# Fitting an antibody to a bacterial hemerythrin-like protein

A surface that mixes leucines with acidic and basic side chains poses a chemical problem: a binder must cover the greasy patches without burying charges that have no partner. Here an antibody Fv faced such a site, most of it helical, on a bacterial hemerythrin-like domain-containing protein.

Target sequence: MKKGKLQELADSSHAQSAHSVVKLLVADHDLMRTLMDEVKSQKATPAKQKLAFKELKRTVQSHVKAEESTFLTLIEHHPKFEDRALEGYEEHRVHETILSGITHVREETRQIQQMKVFCEILEHHLDEEEEYLFPRFKKYAALSTRRKIGRRFLKVRKRTDTMSKKRGAARFS

Starting antibody: VH: QVQLVQSGAEVKKPGASVKVSCKASGYTYTNLQFHWVRQAPGQGLEYMGWIILHYDVTNYAQKFQGRVTMTRDTSISTVYMEVRRLRSDDTAVYYCATQYGYGDVWGQGTLVTVSS VL: DIVMTQSPSSLSASVGDRVTITCRASQNSSKRLHWYQHEPGKAPKLLIYAADKLAGGVTSRFSGSGSGTDFTLTISTLQPEDFATYYCLQKHESDATFGGGTKVDIK

Computed backbone of the complex, before any changes:
């Protein structure tokens, strides 16, 4: 496998050919894991943990919208993937419920512990996709199909990420 | 292609500070995590910490806590790593790196020499 | 702090040999251990991530195994281009630490 994901993002022609949806999904998972490490860190201050969690929540929300509207909607009617896709949608609803509940917790120590529990639940979900769903999908779908879905995923991901940032301070440059 | 271009070599005296830049090109959005790694002459690789370009979230290895600051300027796709209160044992080649697909993309390295 | 014990620190081997390098972590890292190849004057190259997953573009004669505290990098049939220094990198929460390195020299 050759590197090419961010190359495609810089060059218009390479962007179309470089980005498999699986590579883009895994890149988001890697970003989430980095943020989860900070949330779970025994050395981080509560302020750093909360900042990391805020960005994790934004990342998860943008990722879920893009994944559901491009990848999951494509595979949800296929006999080989229907059960995994439905499970994915339901797990996303569970994640949303947990995230909402954490937002309402006022005691700092309890809130941080709930953030850590969410990270454990999310990590399991990411691991299962990477271990079972993505390899099976790669066997089923040709690279050209994965790149077509990848272009759609990236378009949605950029749009939802921009909308989230208009509520916050940071922007793409 | 994603490329990481670092600032040029520097010579500094003990007690000074150095700020190395790492400019990324060949990408259109900022879900990149940048790592800083150094190698002193005759030594192994030493991990320094990370910064996420898009989200101003950083982490420093314990050895560097309090002496290293990583910052970013998203408008020019650049991350910075600053080492303060330099000592002679900070002489090293400093690398920035990022994950890209199933492999790493590394800058060319920046030699920082600390001598009297 | 994470302490990584990488062994051996050096070894001599011939082309065609099977080479085994180990890392032991002072803390359980689950599968969060990565292996890098490094030649002087070049940037490090990722070989194995998440203990046992092959990085893109890396030949399958490299393999990794282990979880928890004990991890192994294996080169099944050593080739001339494999003479380099190998490092493990352990991640535990937000911390990351390289092992001391294993220099693989031609016999």
């Amino acid at each position: 496998m050759k590197k090419g994901k961010l190359q495609e993002l810089a060059d218009s022609s390479h962007a179309q050919s470089a980005h498999s949806v699986v590579k883009l999904l895994v890149a988001d998972h890697d970003l989430m894991r980095t943020l989860m490490d900070e949330v779970k860190s025994q050395k981080a201050t509560p302020a750093k943990q909360k900042l990391a969690f805020k960005e994790l929540k934004r990342t998860v929300q943008s990722h879920v919208k893009a994944e559901e509207s491009t990848f999951l909607t494509l595979i949800e009617h296929h006999p080989k993937f229907e059960d995994r896709a439905l499970e994915g949608y339901e797990e996303h609803r569970v994640h949303e419920t947990i995230l909402s509940g954490i937002t309402h917790v006022r005691e700092e120590t309890r809130q941080i512990q709930q953030m850590k529990v969410f990270c454990e639940i999310l990590e399991h979900h990411l691991d299962e996709e990477e271990e079972y769903l993505f390899p099976r999908f790669k066997k089923y779908a040709a690279l050209s199909t994965r790149r077509k879905i990848g272009r759609r995923f990236l378009k949605v991901r950029k749009r939802t990420d921009t909308m989230s940032k208009k509520r916050g301070a940071a922007r793409f440059s | 292609q994603v490329q990481l271009v670092q600032s040029g070599a520097e010579v500094k005296k003990p007690g000074a500070s150095v700020k190395v830049s790492c400019k990324a090109s060949g990408y259109t959005y900022t879900n990149l995590q940048f790592h800083w790694v150094r190698q002193a002459p005759g030594q192994g690789l030493e991990y320094m910490g990370w910064i996420i370009l898009h989200y101003d979230v950083t982490n420093y290895a314990q050895k560097f806590q309090g002496r290293v600051t990583m910052t970013r300027d998203t408008s020019i796709s650049t991350v910075y790593m600053e080492v303060r209160r330099l000592r002679s044992d900070d002489t090293a080649v400093y690398y920035c790196a990022t994950q890209y697909g199933y492999g790493d993309v590394w800058g060319q390295g920046t030699l920082v020499t600390v001598s009297s | 702090d994470i302490v990584m014990t990488q062994s051996p620190s050096s070894l001599s081997a011939s082309v065609g040999d099977r080479v085994t390098i180990t890392c032991r972590a002072s803390q359980n890292s689950s599968k969060r251990l990565h292996w890098y190849q490094h030649e002087p004057g070049k940037a490090p190259k990722l070989l194995i991530y998440a203990a046992d997953k092959l990085a893109g573009g890396v030949t399958s004669r490299f393999s990794g195994s282990g979880s928890g505290t004990d991890f192994t990098l294996t080169i099944s049939t050593l080739q001339p281009e494999d003479f380099a220094t190998y490092y493990c990198l352990q991640k535990h929460e937000s911390d990351a630490t390289f092992g001391g390195g294993t220099k693989v020299d031609i016999k």

All structures and binding outcomes were computed, and none was checked by experiment. Numbering runs sequentially along each chain, not by an antibody scheme. Each step mutated the working design, the best one found so far.

Step 1. Three mutations came together: heavy-chain Y to M at position 29 and W to N at position 50, and light-chain R to Y at position 32. The tyrosine had rested on target L154 and K158, the tryptophan on target T34 and E38, and the arginine had paired with target D37. In the prediction, the set appeared to compromise binding, and it was dropped. No reliable pose emerged to show which mutation mattered.

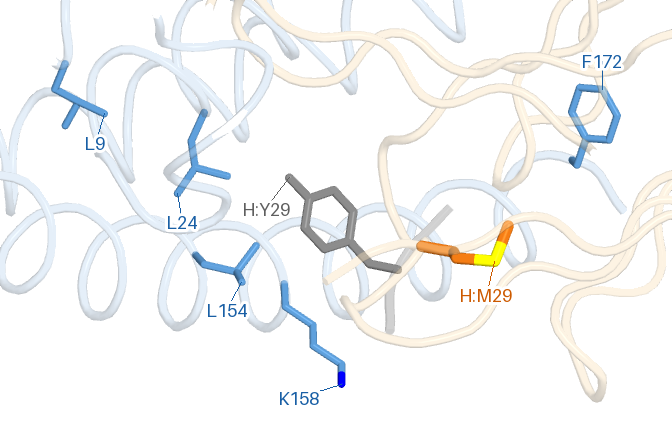
Heavy-chain Y to M at position 29 near target L24, L154 and K158, with the old side chain gray, the new one orange and target residues blue. Dashes in these pictures mark polar contacts in a single prediction; some don't hold up in repeat predictions, and the text doesn't count them.

Step 2. Light-chain R to N at position 32 replaced only the arginine salt-bridged to target D37. The variant was predicted to underperform the working design and was set aside. Its placement was uncertain, but losing the charge pair was a plausible cause.

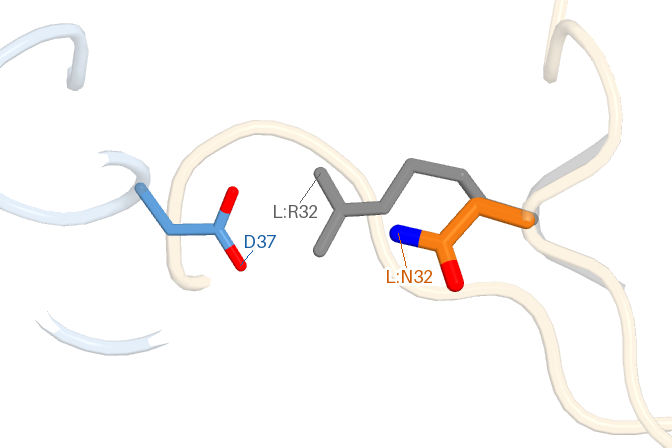
Light-chain R to N at position 32 beside target D37, with the variant overlaid on the earlier pose.

Step 3. Heavy-chain I to Q at position 52 changed a residue nestled against target L31, T34 and L35. This made for a worse predicted binder and was not kept. The complex could not be modelled with confidence, though a polar amide probably suited the two leucines poorly.

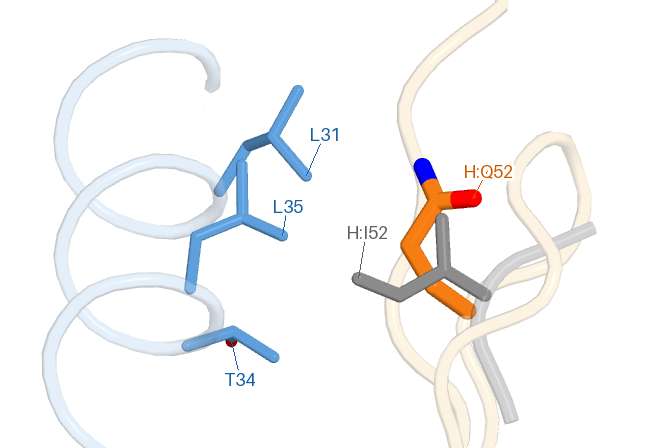
Heavy-chain I to Q at position 52, with target L31, T34 and L35.

Step 4. Heavy-chain V to L at position 57 lengthened a side chain touching target L35. The variant was predicted to engage the target far more strongly and became the working design. The leucine reached target L51 and A52, the pose shifted, and the heavy-chain G26 backbone gained a hydrogen bond to target H19. The extra reach seemingly let the antibody settle into a better position.

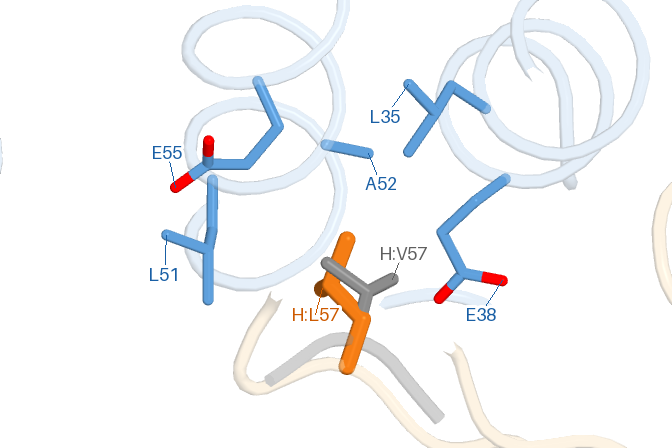
Heavy-chain V to L at position 57 among target L35, L51 and A52.

Step 5. The heavy chain received G to S at position 26, Q to R at position 33 and D to S at position 56. The glycine backbone had bonded to target H19, the glutamine had grazed target D30, L31 and T34, and the aspartate had brushed target L51. Computed binding fell sharply, and the set was discarded. The arginine formed a salt bridge with target D30 and a hydrogen bond to T34, but serine 26 held no stable contact and heavy-chain Y100 left target A27. Those losses may have outweighed the new charge pair.

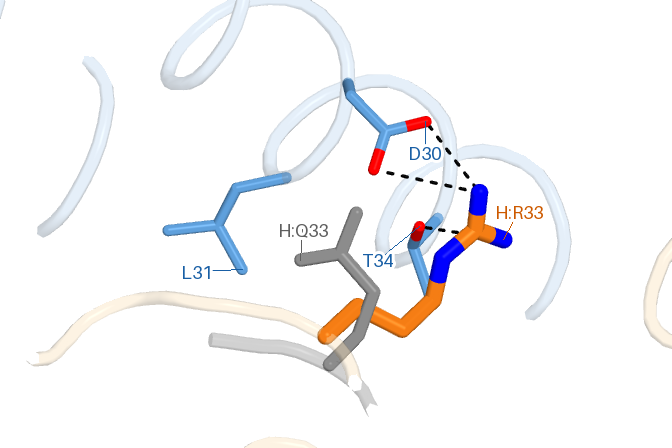
Heavy-chain Q to R at position 33, with target D30, L31 and T34.

Step 6. Light-chain S to L at position 94 replaced a serine hydrogen-bonded to both the backbone and side chain of target E38. The variant fell far short of the working design in the prediction and was dropped. Leucine lay against target D37, E38 and S41, while heavy-chain I52 lost target L31 and L35, and heavy-chain Y55 lost its bond to target T59. Nonpolar bulk beside two acids probably both cost hydrogen bonds and disturbed packing elsewhere.

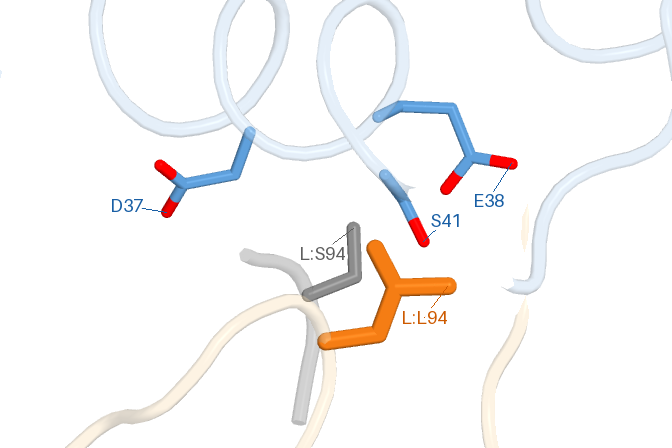
Light-chain S to L at position 94 beside target D37, E38 and S41.

Step 7. Heavy-chain H to N at position 54 altered a residue with no lasting target contact. It made for a better predicted binder and was carried forward. The asparagine only skimmed target K165, but the heavy-chain T28 backbone bonded to target K158 and heavy-chain Y29 settled onto target L24 and A27, while the heavy-chain G26 bond disappeared. The benefit was probably indirect.

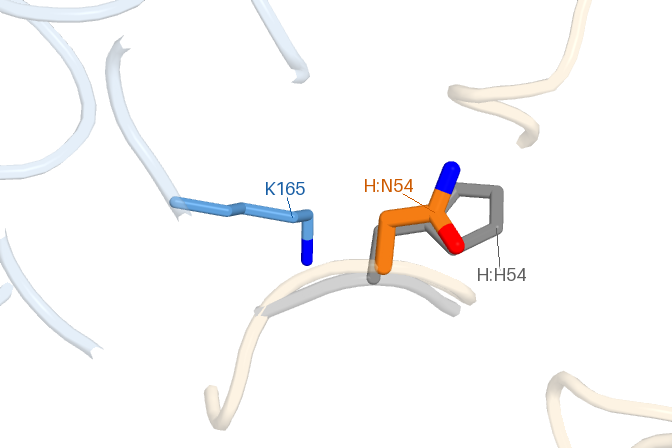
Heavy-chain H to N at position 54 near target K165.

Step 8. Heavy-chain Y to Q at position 29 replaced a tyrosine that lay on target L24, A27 and D28 and hydrogen-bonded to the last. The variant engaged far less strongly in the model and was not retained. Glutamine touched target L24 and L154, presumably a poor substitute for a broad ring and its hydroxyl.

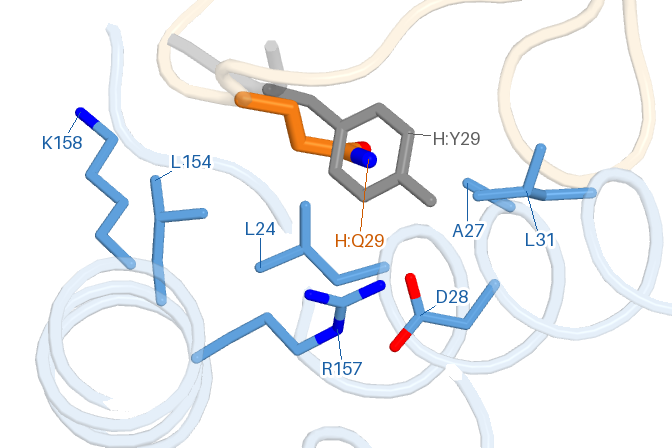
Heavy-chain Y to Q at position 29 among target L24, A27, D28 and L154.

Step 9. Heavy-chain L to V at position 57 shortened the side chain contacting target L51, A52 and E55. By the calculation, this reversal appeared to compromise binding severely, so leucine stayed. Valine returned to target L35, supporting the idea that reaching target L51 and its neighbours mattered.

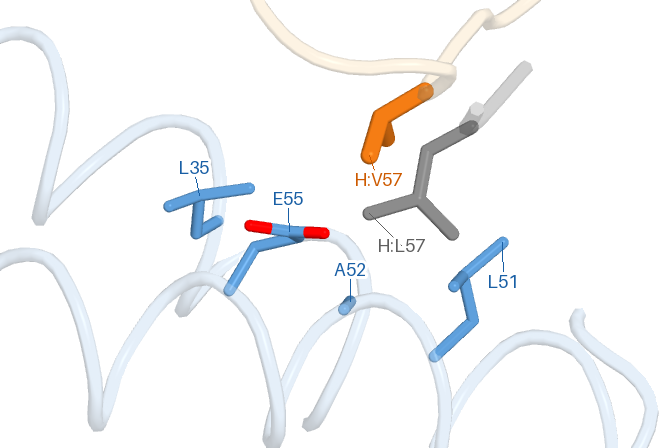
Heavy-chain L to V at position 57, with target L35, L51, A52 and E55.

Step 10. The heavy chain took N to D at position 31, Q to G at position 99 and Y to F at position 100. The asparagine had contacted target L31, the glutamine had grazed target D30, and the tyrosine had rested on target H19 and K23, hydrogen-bonding to the histidine. The set was predicted to underperform the working design and was dropped. The aspartate paired with target R157 but sat near the like charge of D161, and the other two new residues only brushed target D30. The pose shifted, taking heavy-chain Y29 off target L24, A27 and D28. Repulsion or glycine's flexibility could have contributed, but neither was isolated.

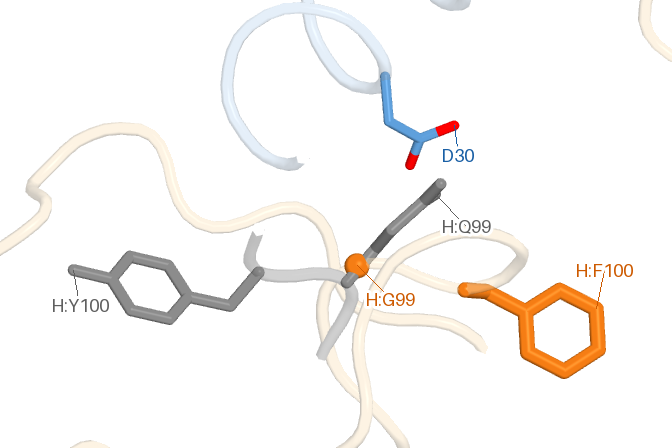
Heavy-chain Y to F at position 100 and Q to G at position 99 near target D30, with the old binder overlaid on the new pose.

Step 11. Heavy-chain Q to N at position 33 and Y to S at position 55 accompanied light-chain R to K at position 32. The glutamine had bonded to target T34 and the D30 backbone; the tyrosine had covered target L31, L35 and E55 and bonded to T59; the arginine had paired with target D37. Together they made for a better predicted binder, and all were kept. Asparagine bonded to and pressed against target T34, serine touched target E55, and lysine preserved the salt bridge despite nearby target K40. Heavy-chain Y29 and N54 gained hydrogen bonds to target R157 and K165, respectively. Smaller side chains may have allowed a closer fit, though none could be credited alone.

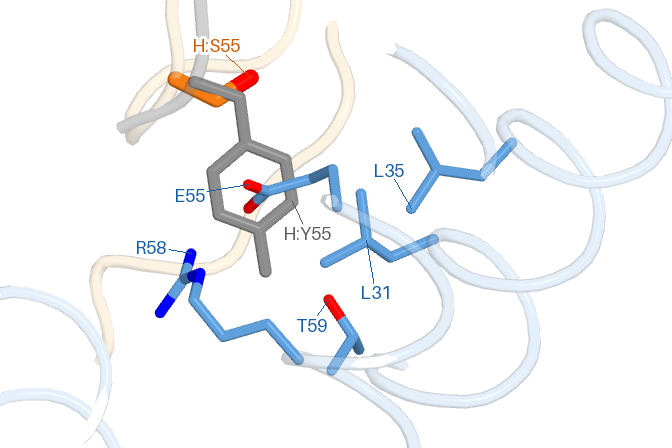
Heavy-chain Y to S at position 55 among target L31, L35, E55 and T59.

Step 12. Heavy-chain W to N at position 50 and S to H at position 55 accompanied light-chain S to N at position 94. The old residues had, respectively, touched target T34, touched E55 and hydrogen-bonded to E38. The variant was predicted to engage far more weakly and was discarded. Neither new heavy-chain residue held a stable contact, although light-chain N94 bonded to target E38 and the T34 backbone. Lost packing, including that of heavy-chain I52 on target L31, was a likely cost.

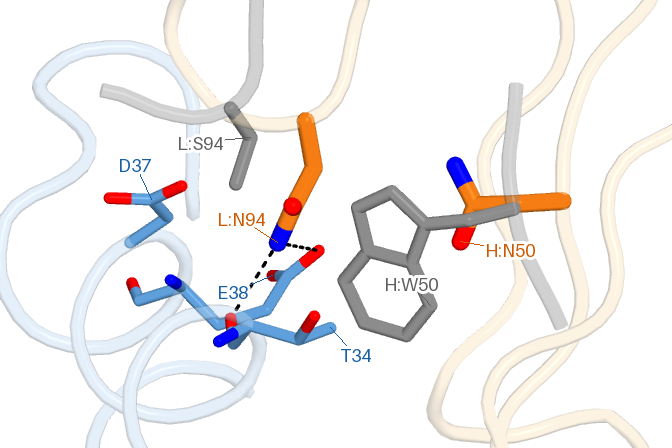
Light-chain S to N at position 94 and heavy-chain W to N at position 50, with target T34, D37 and E38.

Step 13. Heavy-chain G to I at position 101 added a branched side chain where glycine had lightly touched target K23 and V26. Modelled binding dropped steeply, so glycine stayed. Isoleucine found no consistent partner, and neighbouring heavy-chain Y100 lost its hold on target H19. The loop may have needed glycine's small size or backbone freedom.

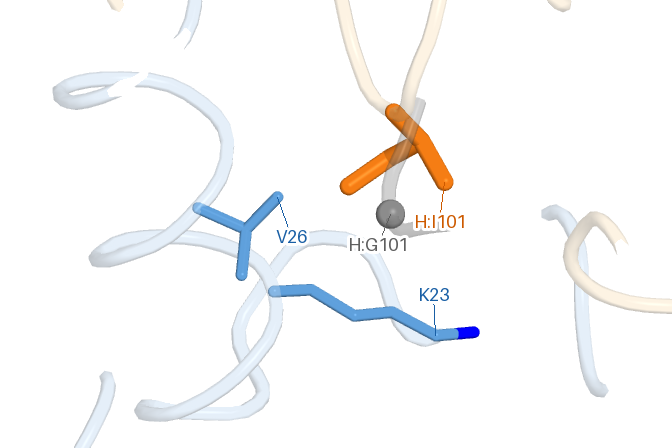
Heavy-chain G to I at position 101 near target K23 and V26.

Step 14. The heavy chain received D to G at position 56, Q to S at position 99 and Y to F at position 100. The aspartate had lacked a stable contact, the glutamine had rested on target D30, and the tyrosine had touched target K23 and bonded to H19. The set was predicted to outperform the working design and replaced it. Glycine remained out of contact, serine kept target D30, and phenylalanine spread across target H19, K23, L24 and A27. Wider packing may have repaid the lost hydrogen bonds. The same phenylalanine had made little contact in step 10, suggesting that its value depended on the accompanying mutations.

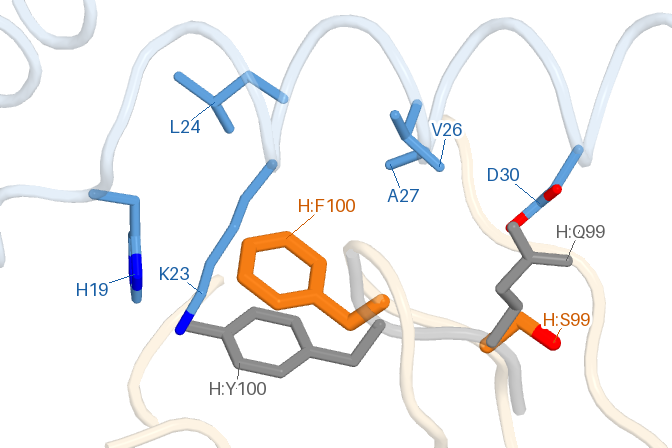
Heavy-chain Y to F at position 100 and Q to S at position 99 among target H19, K23, L24, A27 and D30.

Step 15. Heavy-chain S to N at position 99 enlarged a residue lying against target D30. It made for an essentially unchanged predicted binder, and serine was retained. Asparagine kept the same contact, suggesting room for either small polar residue.

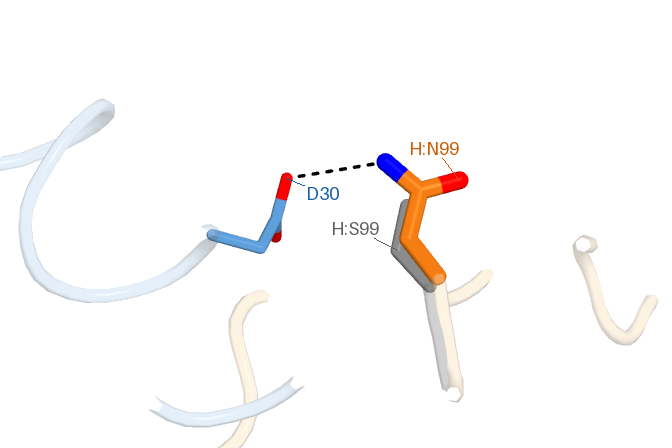
Heavy-chain S to N at position 99 beside target D30.

The best design overall came from step 14, with a confidently modelled interface and far better predicted binding than the start. It carried heavy-chain N33, N54, S55, G56, L57, S99 and F100, plus light-chain K32.

Final antibody: VH: QVQLVQSGAEVKKPGASVKVSCKASGYTYTNLNFHWVRQAPGQGLEYMGWIILNSGLTNYAQKFQGRVTMTRDTSISTVYMEVRRLRSDDTAVYYCATSFGYGDVWGQGTLVTVSS VL: DIVMTQSPSSLSASVGDRVTITCRASQNSSKKLHWYQHEPGKAPKLLIYAADKLAGGVTSRFSGSGSGTDFTLTISTLQPEDFATYYCLQKHESDATFGGGTKVDIK

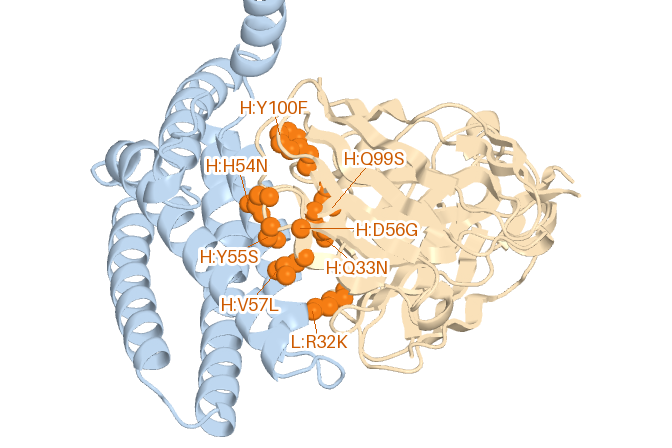
The whole final complex, with the target pale blue, the binder pale orange and side chains that differ from the start as orange spheres.

The predictions favored nonpolar side chains over the target's leucines: heavy-chain L57, the clearest single gain, on target L51, and heavy-chain I52 on target L31 and L35. They also favored aromatic heavy-chain Y29, which ended beside target L154, R157, K158 and D161. Heavy-chain W50 and F100 supplied further ring packing, and small residues served at heavy-chain positions 33 and 55, though all four were varied only in combinations. Asparagine was preferred to histidine at heavy-chain position 54.

Along the target's acidic stretch, the predictions favored a positive charge at light-chain position 32 for target D37 and a small hydrogen-bonding residue at light-chain position 94 for target E38. They disfavored removing that charge, placing greasy bulk against those acids, making heavy-chain position 52 polar, shortening heavy-chain L57 or crowding the loop at heavy-chain G101. New salt bridges did not rescue variants that gave up established packing.